Biochemist: This site on a head-tail joining protein from a viral metagenome mixes exposed hydrophobic side chains with arginines and lysines. How can a binder cover the greasy parts without stranding the charges?

The target sequence is MSYNSLLIELCDLVQVTETKWGDRTETTTAGVPCRFVWKQRIVRNMQGEEQMSVGRVFFKTGVTIKATTKILFDGERFAVLQIRKPADSTARHHIEVDIA

The starting minibinder is SEEAEYMRALLEFAREFFPDIEEYSDEARELMRQMTEIVESGEGSEETKRRFEDLLNQLFEAAADESDAQ

Structural biologist: All structures and binding outcomes here are computed, with no experiment behind them. Initially, binder helix 1 lies against the target's N-terminal stretch and reaches Phe58, Phe59 and His94. Helix 3 crosses the target's strands, ending with aspartates paired to basic residues. Each trial alters the binder and is compared with the reference, the best design so far.

Biochemist: The first trial puts glutamate in place of Phe13 and proline in place of Glu16, in helix 1.

Structural biologist: The pair is expected to reduce affinity. Phe13 covers target Met1, Ser2, Tyr3 and Leu6, whereas glutamate keeps only Leu6. Proline trades a hydrogen bond to target Tyr3 for contact with His93, and the binder shifts. Lost burial and a disturbed helix could both contribute.

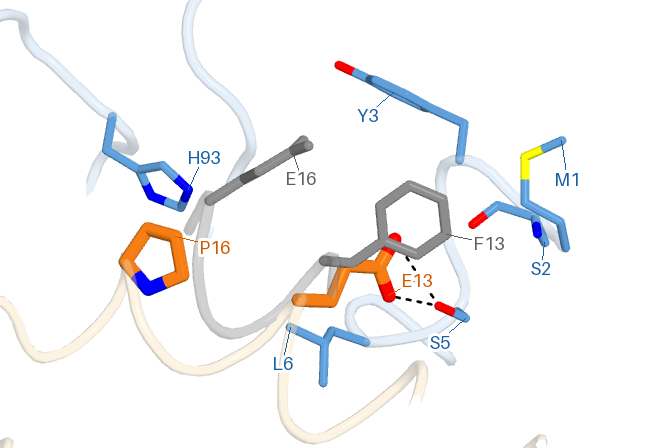
Glutamate in place of Phe13 and proline in place of Glu16 near target Tyr3, Leu6 and His93, with old side chains gray, new ones orange and target residues blue. Here and below, any dashes link polar atoms that lie close in one sampled model; the discussion ignores those that don't recur across predictions.

Biochemist: What about methionine in place of Ala9 and tyrosine in place of Phe18?

Structural biologist: Predicted affinity falls sharply. In the reference, Ala9 touches target Met1, and Phe18, in a loop, rests against target Phe58 and His94. The variant cannot be placed reliably, so neither replacement can be singled out.

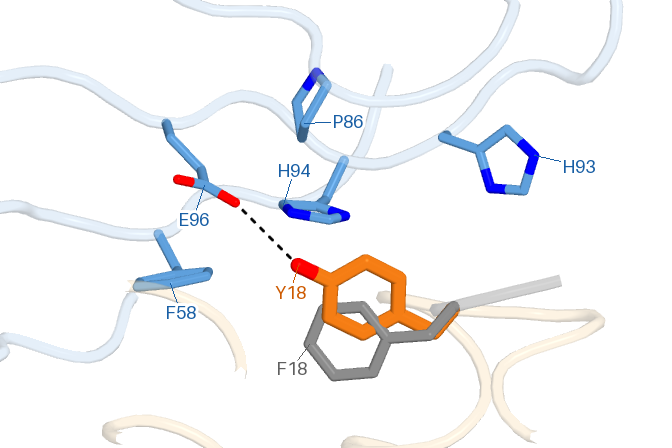
Tyrosine in place of Phe18, with target Phe58 and His94.

Biochemist: And isoleucine in place of Leu10, with glutamine in place of Phe17?

Structural biologist: These are expected to reduce affinity. Position 10 moves from target Ser5 and Leu6 to Leu7. Glutamine keeps the backbone hydrogen bond to target His94 but loses the ring's broad contact, including Leu6, Phe58 and Phe59. The binder shifts, and poorer cover of target Leu6 may matter.

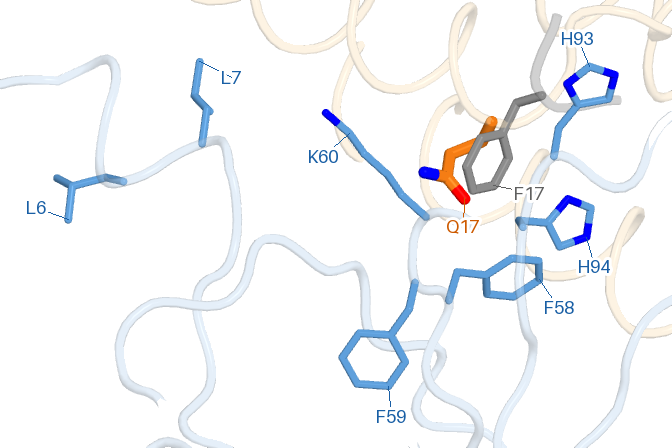
Glutamine in place of Phe17, with target Leu6, Phe58, Phe59 and His94.

Biochemist: Next, tryptophan in place of Ala14 and tyrosine in place of Phe60.

Structural biologist: A large loss of affinity is expected. Ala14 only grazes target Leu6, while Phe60 in helix 3 lies against target Arg35 and Phe58. Both replacements add bulk, but without a dependable model of the complex, crowding is only a guess.

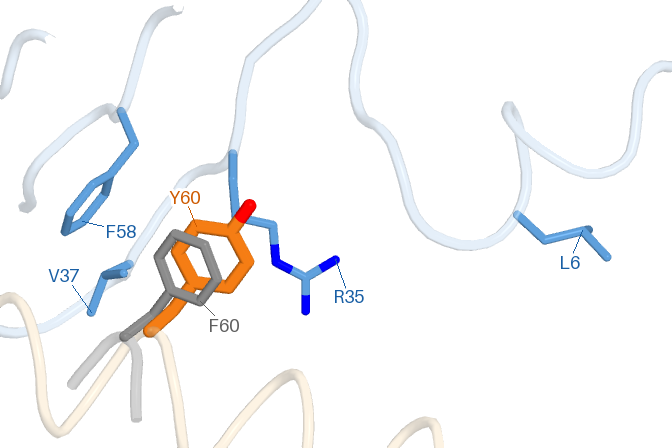
Tyrosine in place of Phe60, with target Arg35 and Phe58.

Biochemist: What does valine in place of Leu56 do, in helix 3?

Structural biologist: It is expected to enhance affinity, and becomes the reference. Leucine touches target Leu6 and Arg35; valine keeps only Leu6. Meanwhile, helix 1 gains contacts with target Asn4 and Ser5, so the shorter side chain may let the partners settle together differently.

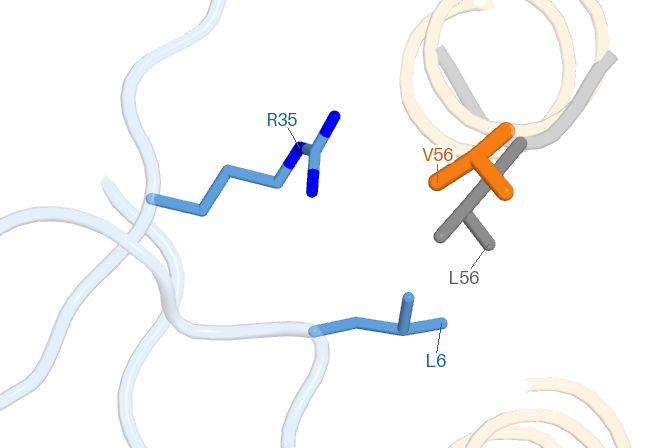
Valine in place of Leu56, with target Leu6 and Arg35.

Biochemist: Now arginine in place of Tyr6 and isoleucine in place of Phe17.

Structural biologist: Together they are expected to enhance affinity, and both carry forward. Tyr6 hardly reaches target Tyr3, whereas arginine lies against Leu7. Isoleucine gives up target Leu7 and Phe58 but retains Phe59, Lys60 and His94. The binder shifts, bringing Leu10 onto target Ile8 and Phe13 onto Ile8 and Pro33. That new hydrophobic seating may explain the gain.

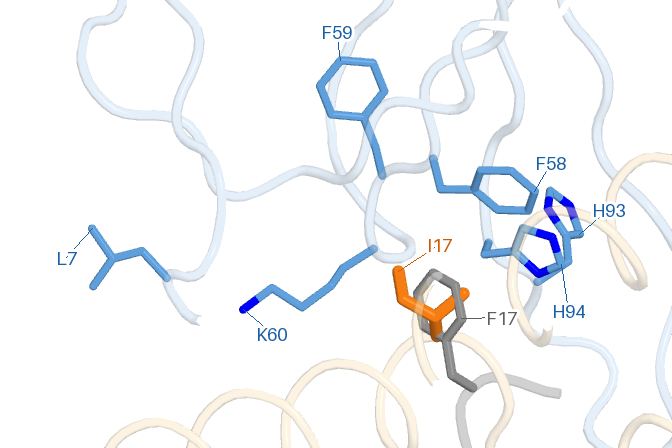
Isoleucine in place of Phe17, with target Phe59, Lys60 and His94.

Biochemist: How about asparagine in place of Phe13 and glycine in place of Gln70?

Structural biologist: Affinity is expected to drop. Phe13 now covers target Ile8, Pro33, Cys34 and Lys60; asparagine instead meets Ser5 and hydrogen-bonds to the Leu6 backbone. The binder shifts, breaking its Glu16 salt bridge to target Lys60. Terminal Gln70 only brushes target Pro86, so the lost ring is the likelier cause.

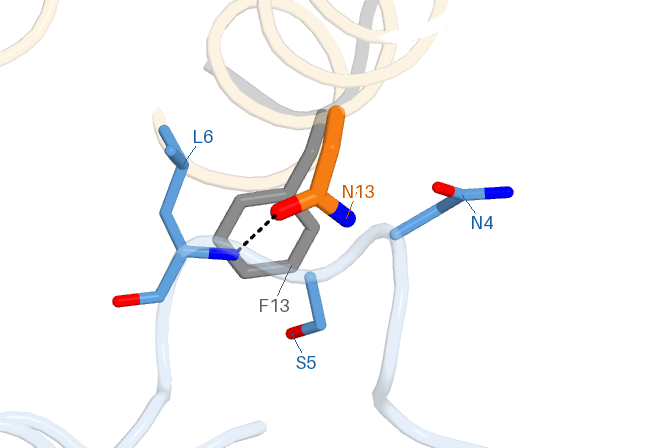
Asparagine in place of Phe13 near target Ser5 and Leu6, with the old binder laid onto the new pose.

Biochemist: Then alanine in place of Glu5, glutamine in place of Arg29, and threonine in place of both Ser45 and Asn57?

Structural biologist: This set is expected to enhance affinity and becomes the reference. Threonine at 57 preserves asparagine's hydrogen bond to target Arg35, and the other positions have no lasting target contact before or after. The contacts leave the gain unexplained.

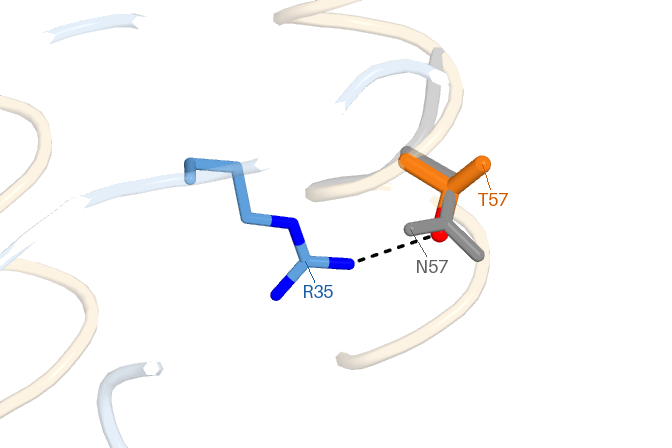
Threonine in place of Asn57, with target Arg35.

Biochemist: What follows from proline in place of Glu66 and asparagine in place of Gln70?

Structural biologist: The expectation is much lower affinity. Neither original residue holds the target steadily, and the variant has no trustworthy placement. Proline might disrupt the end of helix 3, where Asp65 and Asp68 form salt bridges.

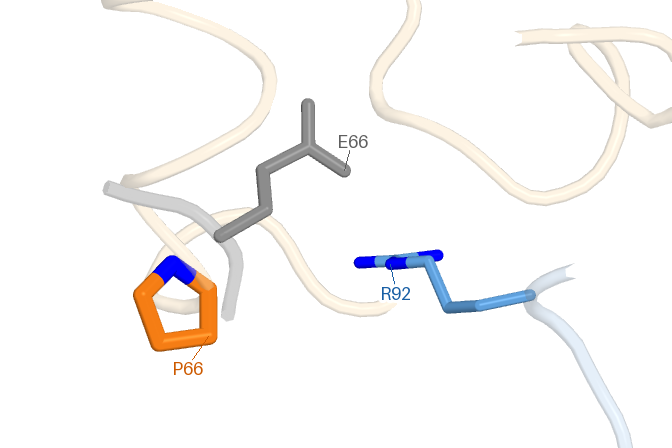
Proline in place of Glu66 near target Arg92, with the variant laid onto the earlier design's pose.

Biochemist: Consider isoleucine in place of Glu16, aspartate in place of Glu46, glutamine in place of Glu53 and alanine in place of Phe60.

Structural biologist: They are expected to reduce affinity greatly. The Glu16 and Glu53 salt bridges to target Lys60 and Arg35 disappear, as does Phe60's contact with target Arg35 and Phe58. The binder docks differently, with Ile16 at target Phe58, Gln53 at Met1 and Ala60 at Leu6. Position 46 stays uninvolved, but blame cannot be divided further.

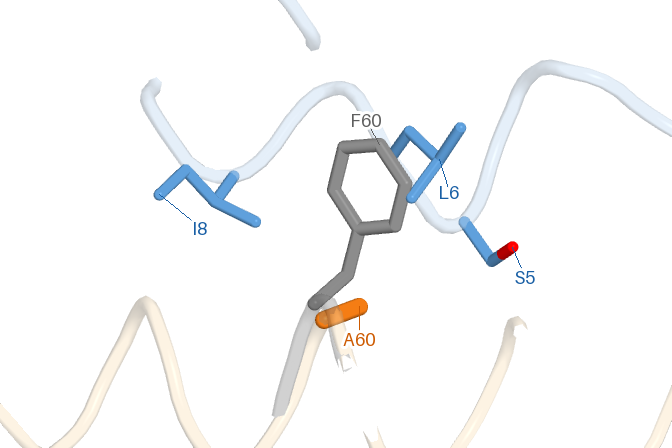
Alanine in place of Phe60 near target Leu6 and Ile8, with the old binder laid onto the new pose.

Biochemist: And asparagine in place of Phe13, this time with lysine in place of Glu46?

Structural biologist: Here the predicted loss of affinity is large. Asparagine again abandons the patch around target Pro33 for Ser5 and Leu6, and the Lys60 salt bridge breaks. Position 46 makes no steady contact either way. The repeated pattern implicates the missing ring, though contacts do not explain the steeper fall.

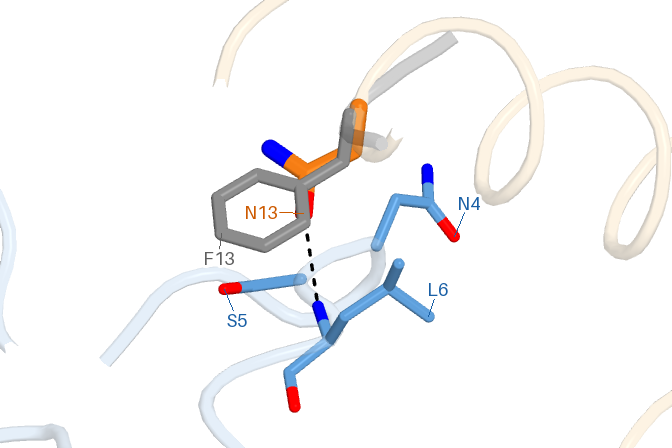
Asparagine in place of Phe13 beside target Asn4, Ser5 and Leu6, with the old binder laid onto the new pose.

Biochemist: What of glutamate in place of Lys49 and alanine in place of Glu53?

Structural biologist: Expected affinity is essentially unchanged, so the reference stays. Either residue at 49 touches target Leu6. Alanine forfeits the salt bridge to target Arg35, suggesting that this pairing is dispensable.

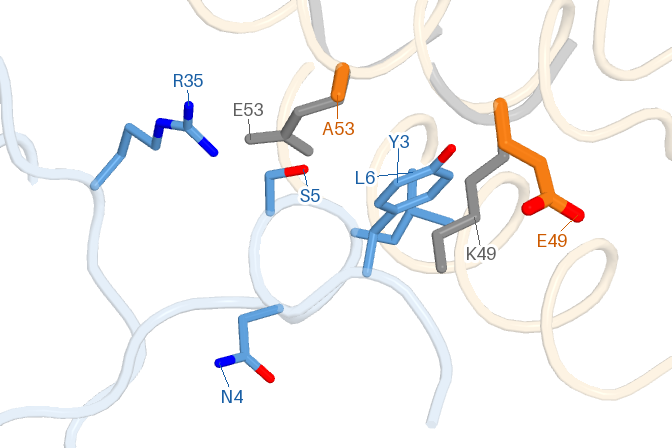
Glutamate in place of Lys49 and alanine in place of Glu53, with target Leu6 and Arg35.

Biochemist: Next, alanine in place of Arg6 and glutamine in place of Ile17.

Structural biologist: These are expected to leave affinity about level, and are not kept. Alanine still touches target Leu7. Glutamine loses target Phe59 but retains Lys60 and the backbone bond to His94. Its earlier poor showing may therefore reflect the accompanying Leu10 replacement or the different pose.

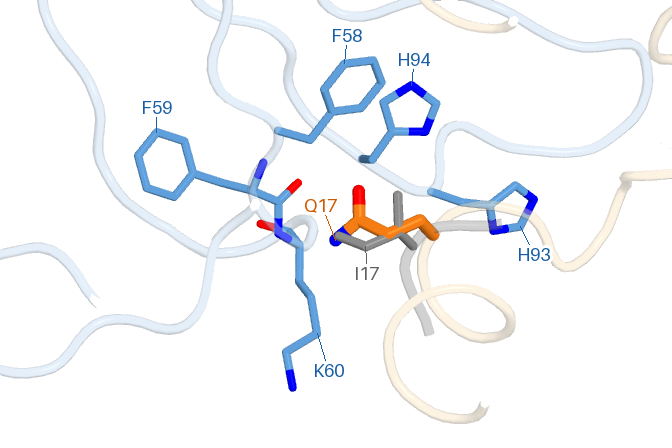
Glutamine in place of Ile17, with target Phe59, Lys60 and His94.

Biochemist: And leucine in place of Glu61?

Structural biologist: No real change in affinity is expected, and the reference stands. Glutamate skims target Val37 and Arg41, while leucine settles against Val37 and Lys39. Binder Val56, which by now touches target Arg35, loses that contact, perhaps offsetting the gain.

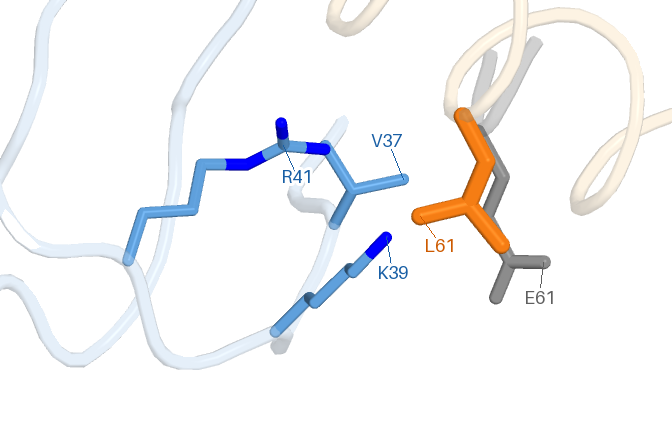
Leucine in place of Glu61, with target Val37, Lys39 and Arg41.

Biochemist: Take glycine in place of Glu3, leucine in place of Arg6, isoleucine in place of Thr57 and asparagine in place of Phe60.

Structural biologist: That combination is expected to reduce affinity severely. Isoleucine cannot make threonine's hydrogen bond to target Arg35. Asn60 bonds to target Arg35 and the Ser5 backbone but leaves Phe58. The binder sits differently, with position 6 moving from target Leu7 to Met1 and Ser2, and position 3 still uninvolved. Polar bonds may substitute poorly for the ring.

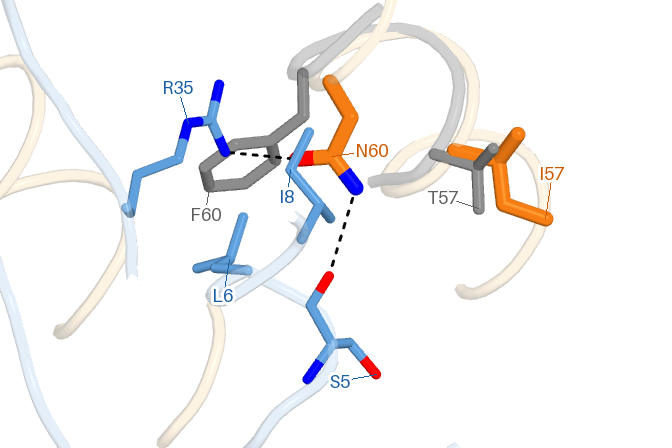
Asparagine in place of Phe60 and isoleucine in place of Thr57 near target Ser5 and Arg35, with the old binder laid onto the new pose.

Biochemist: What about tyrosine in place of Lys49?

Structural biologist: Predicted affinity holds steady, so the reference remains. Lysine touches target Leu6, whereas tyrosine finds no consistent partner, suggesting that this contact contributes little.

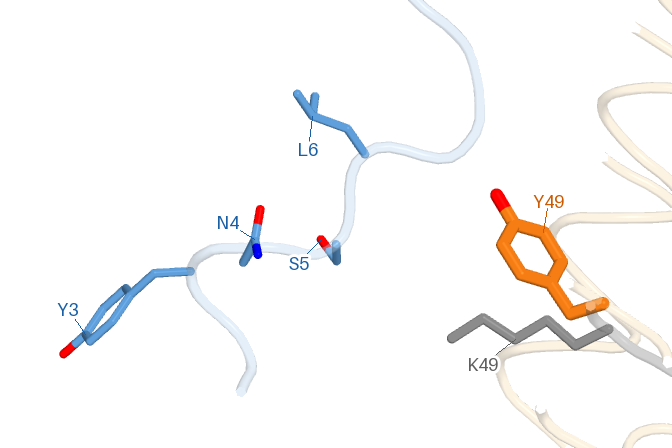
Tyrosine in place of Lys49, with target Ser5 and Leu6.

Biochemist: And histidine in place of Arg6, with tyrosine in place of Phe13?

Structural biologist: Affinity is expected to fall steeply. Histidine leaves target Leu7 for Tyr3 and Asn4. Tyrosine hydrogen-bonds to target Ser5 but loses Ile8, Pro33 and Cys34 as the binder shifts. Its hydroxyl may suit that hydrophobic patch poorly, although histidine could share the blame.

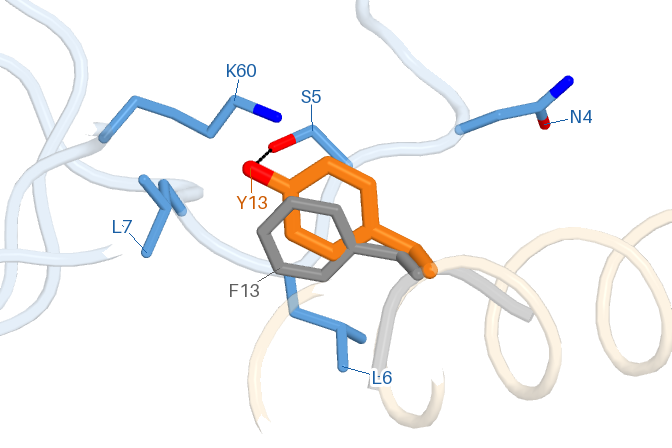
Tyrosine in place of Phe13 near target Ser5, Leu6 and Lys60, with the old binder laid onto the new pose.

Biochemist: Which design is best overall?

Structural biologist: The one carrying Ala5, Arg6, Ile17, Gln29, Thr45, Val56 and Thr57. Its interface is confidently modelled, with much higher expected affinity than the start.

Its sequence is SEEAARMRALLEFAREIFPDIEEYSDEAQELMRQMTEIVESGEGTEETKRRFEDLVTQLFEAAADESDAQ

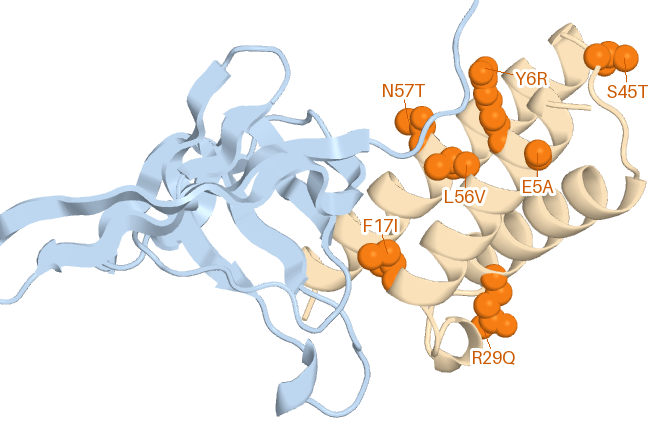
The whole final complex, with the target pale blue, the binder pale orange and side chains that differ from the start as orange spheres.

Biochemist: So what does this target want from a binder?

Structural biologist: The predictions favor phenylalanine at binder position 13, against target Ile8, Pro33 and Cys34, and at 18 and 60, around target Phe58. Every variant changing these fares worse, even with tyrosine, though always alongside other replacements. Leu10 adds hydrophobic cover, and valine is preferred to leucine at 56. Position 17 accepts isoleucine or glutamine, its backbone bonding to target His94.

The favored design also answers the target's charges: binder Glu16 pairs with Lys60, Thr57 hydrogen-bonds to Arg35, Asp65 meets Lys39 and Arg41, and Asp68 meets Arg41, Arg56 and Arg84, although the aspartates are never varied. Binder positions 49, 53 and 61 look tolerant. The predictions argue against proline in the contacting helices and against trading the central rings for small or polar side chains.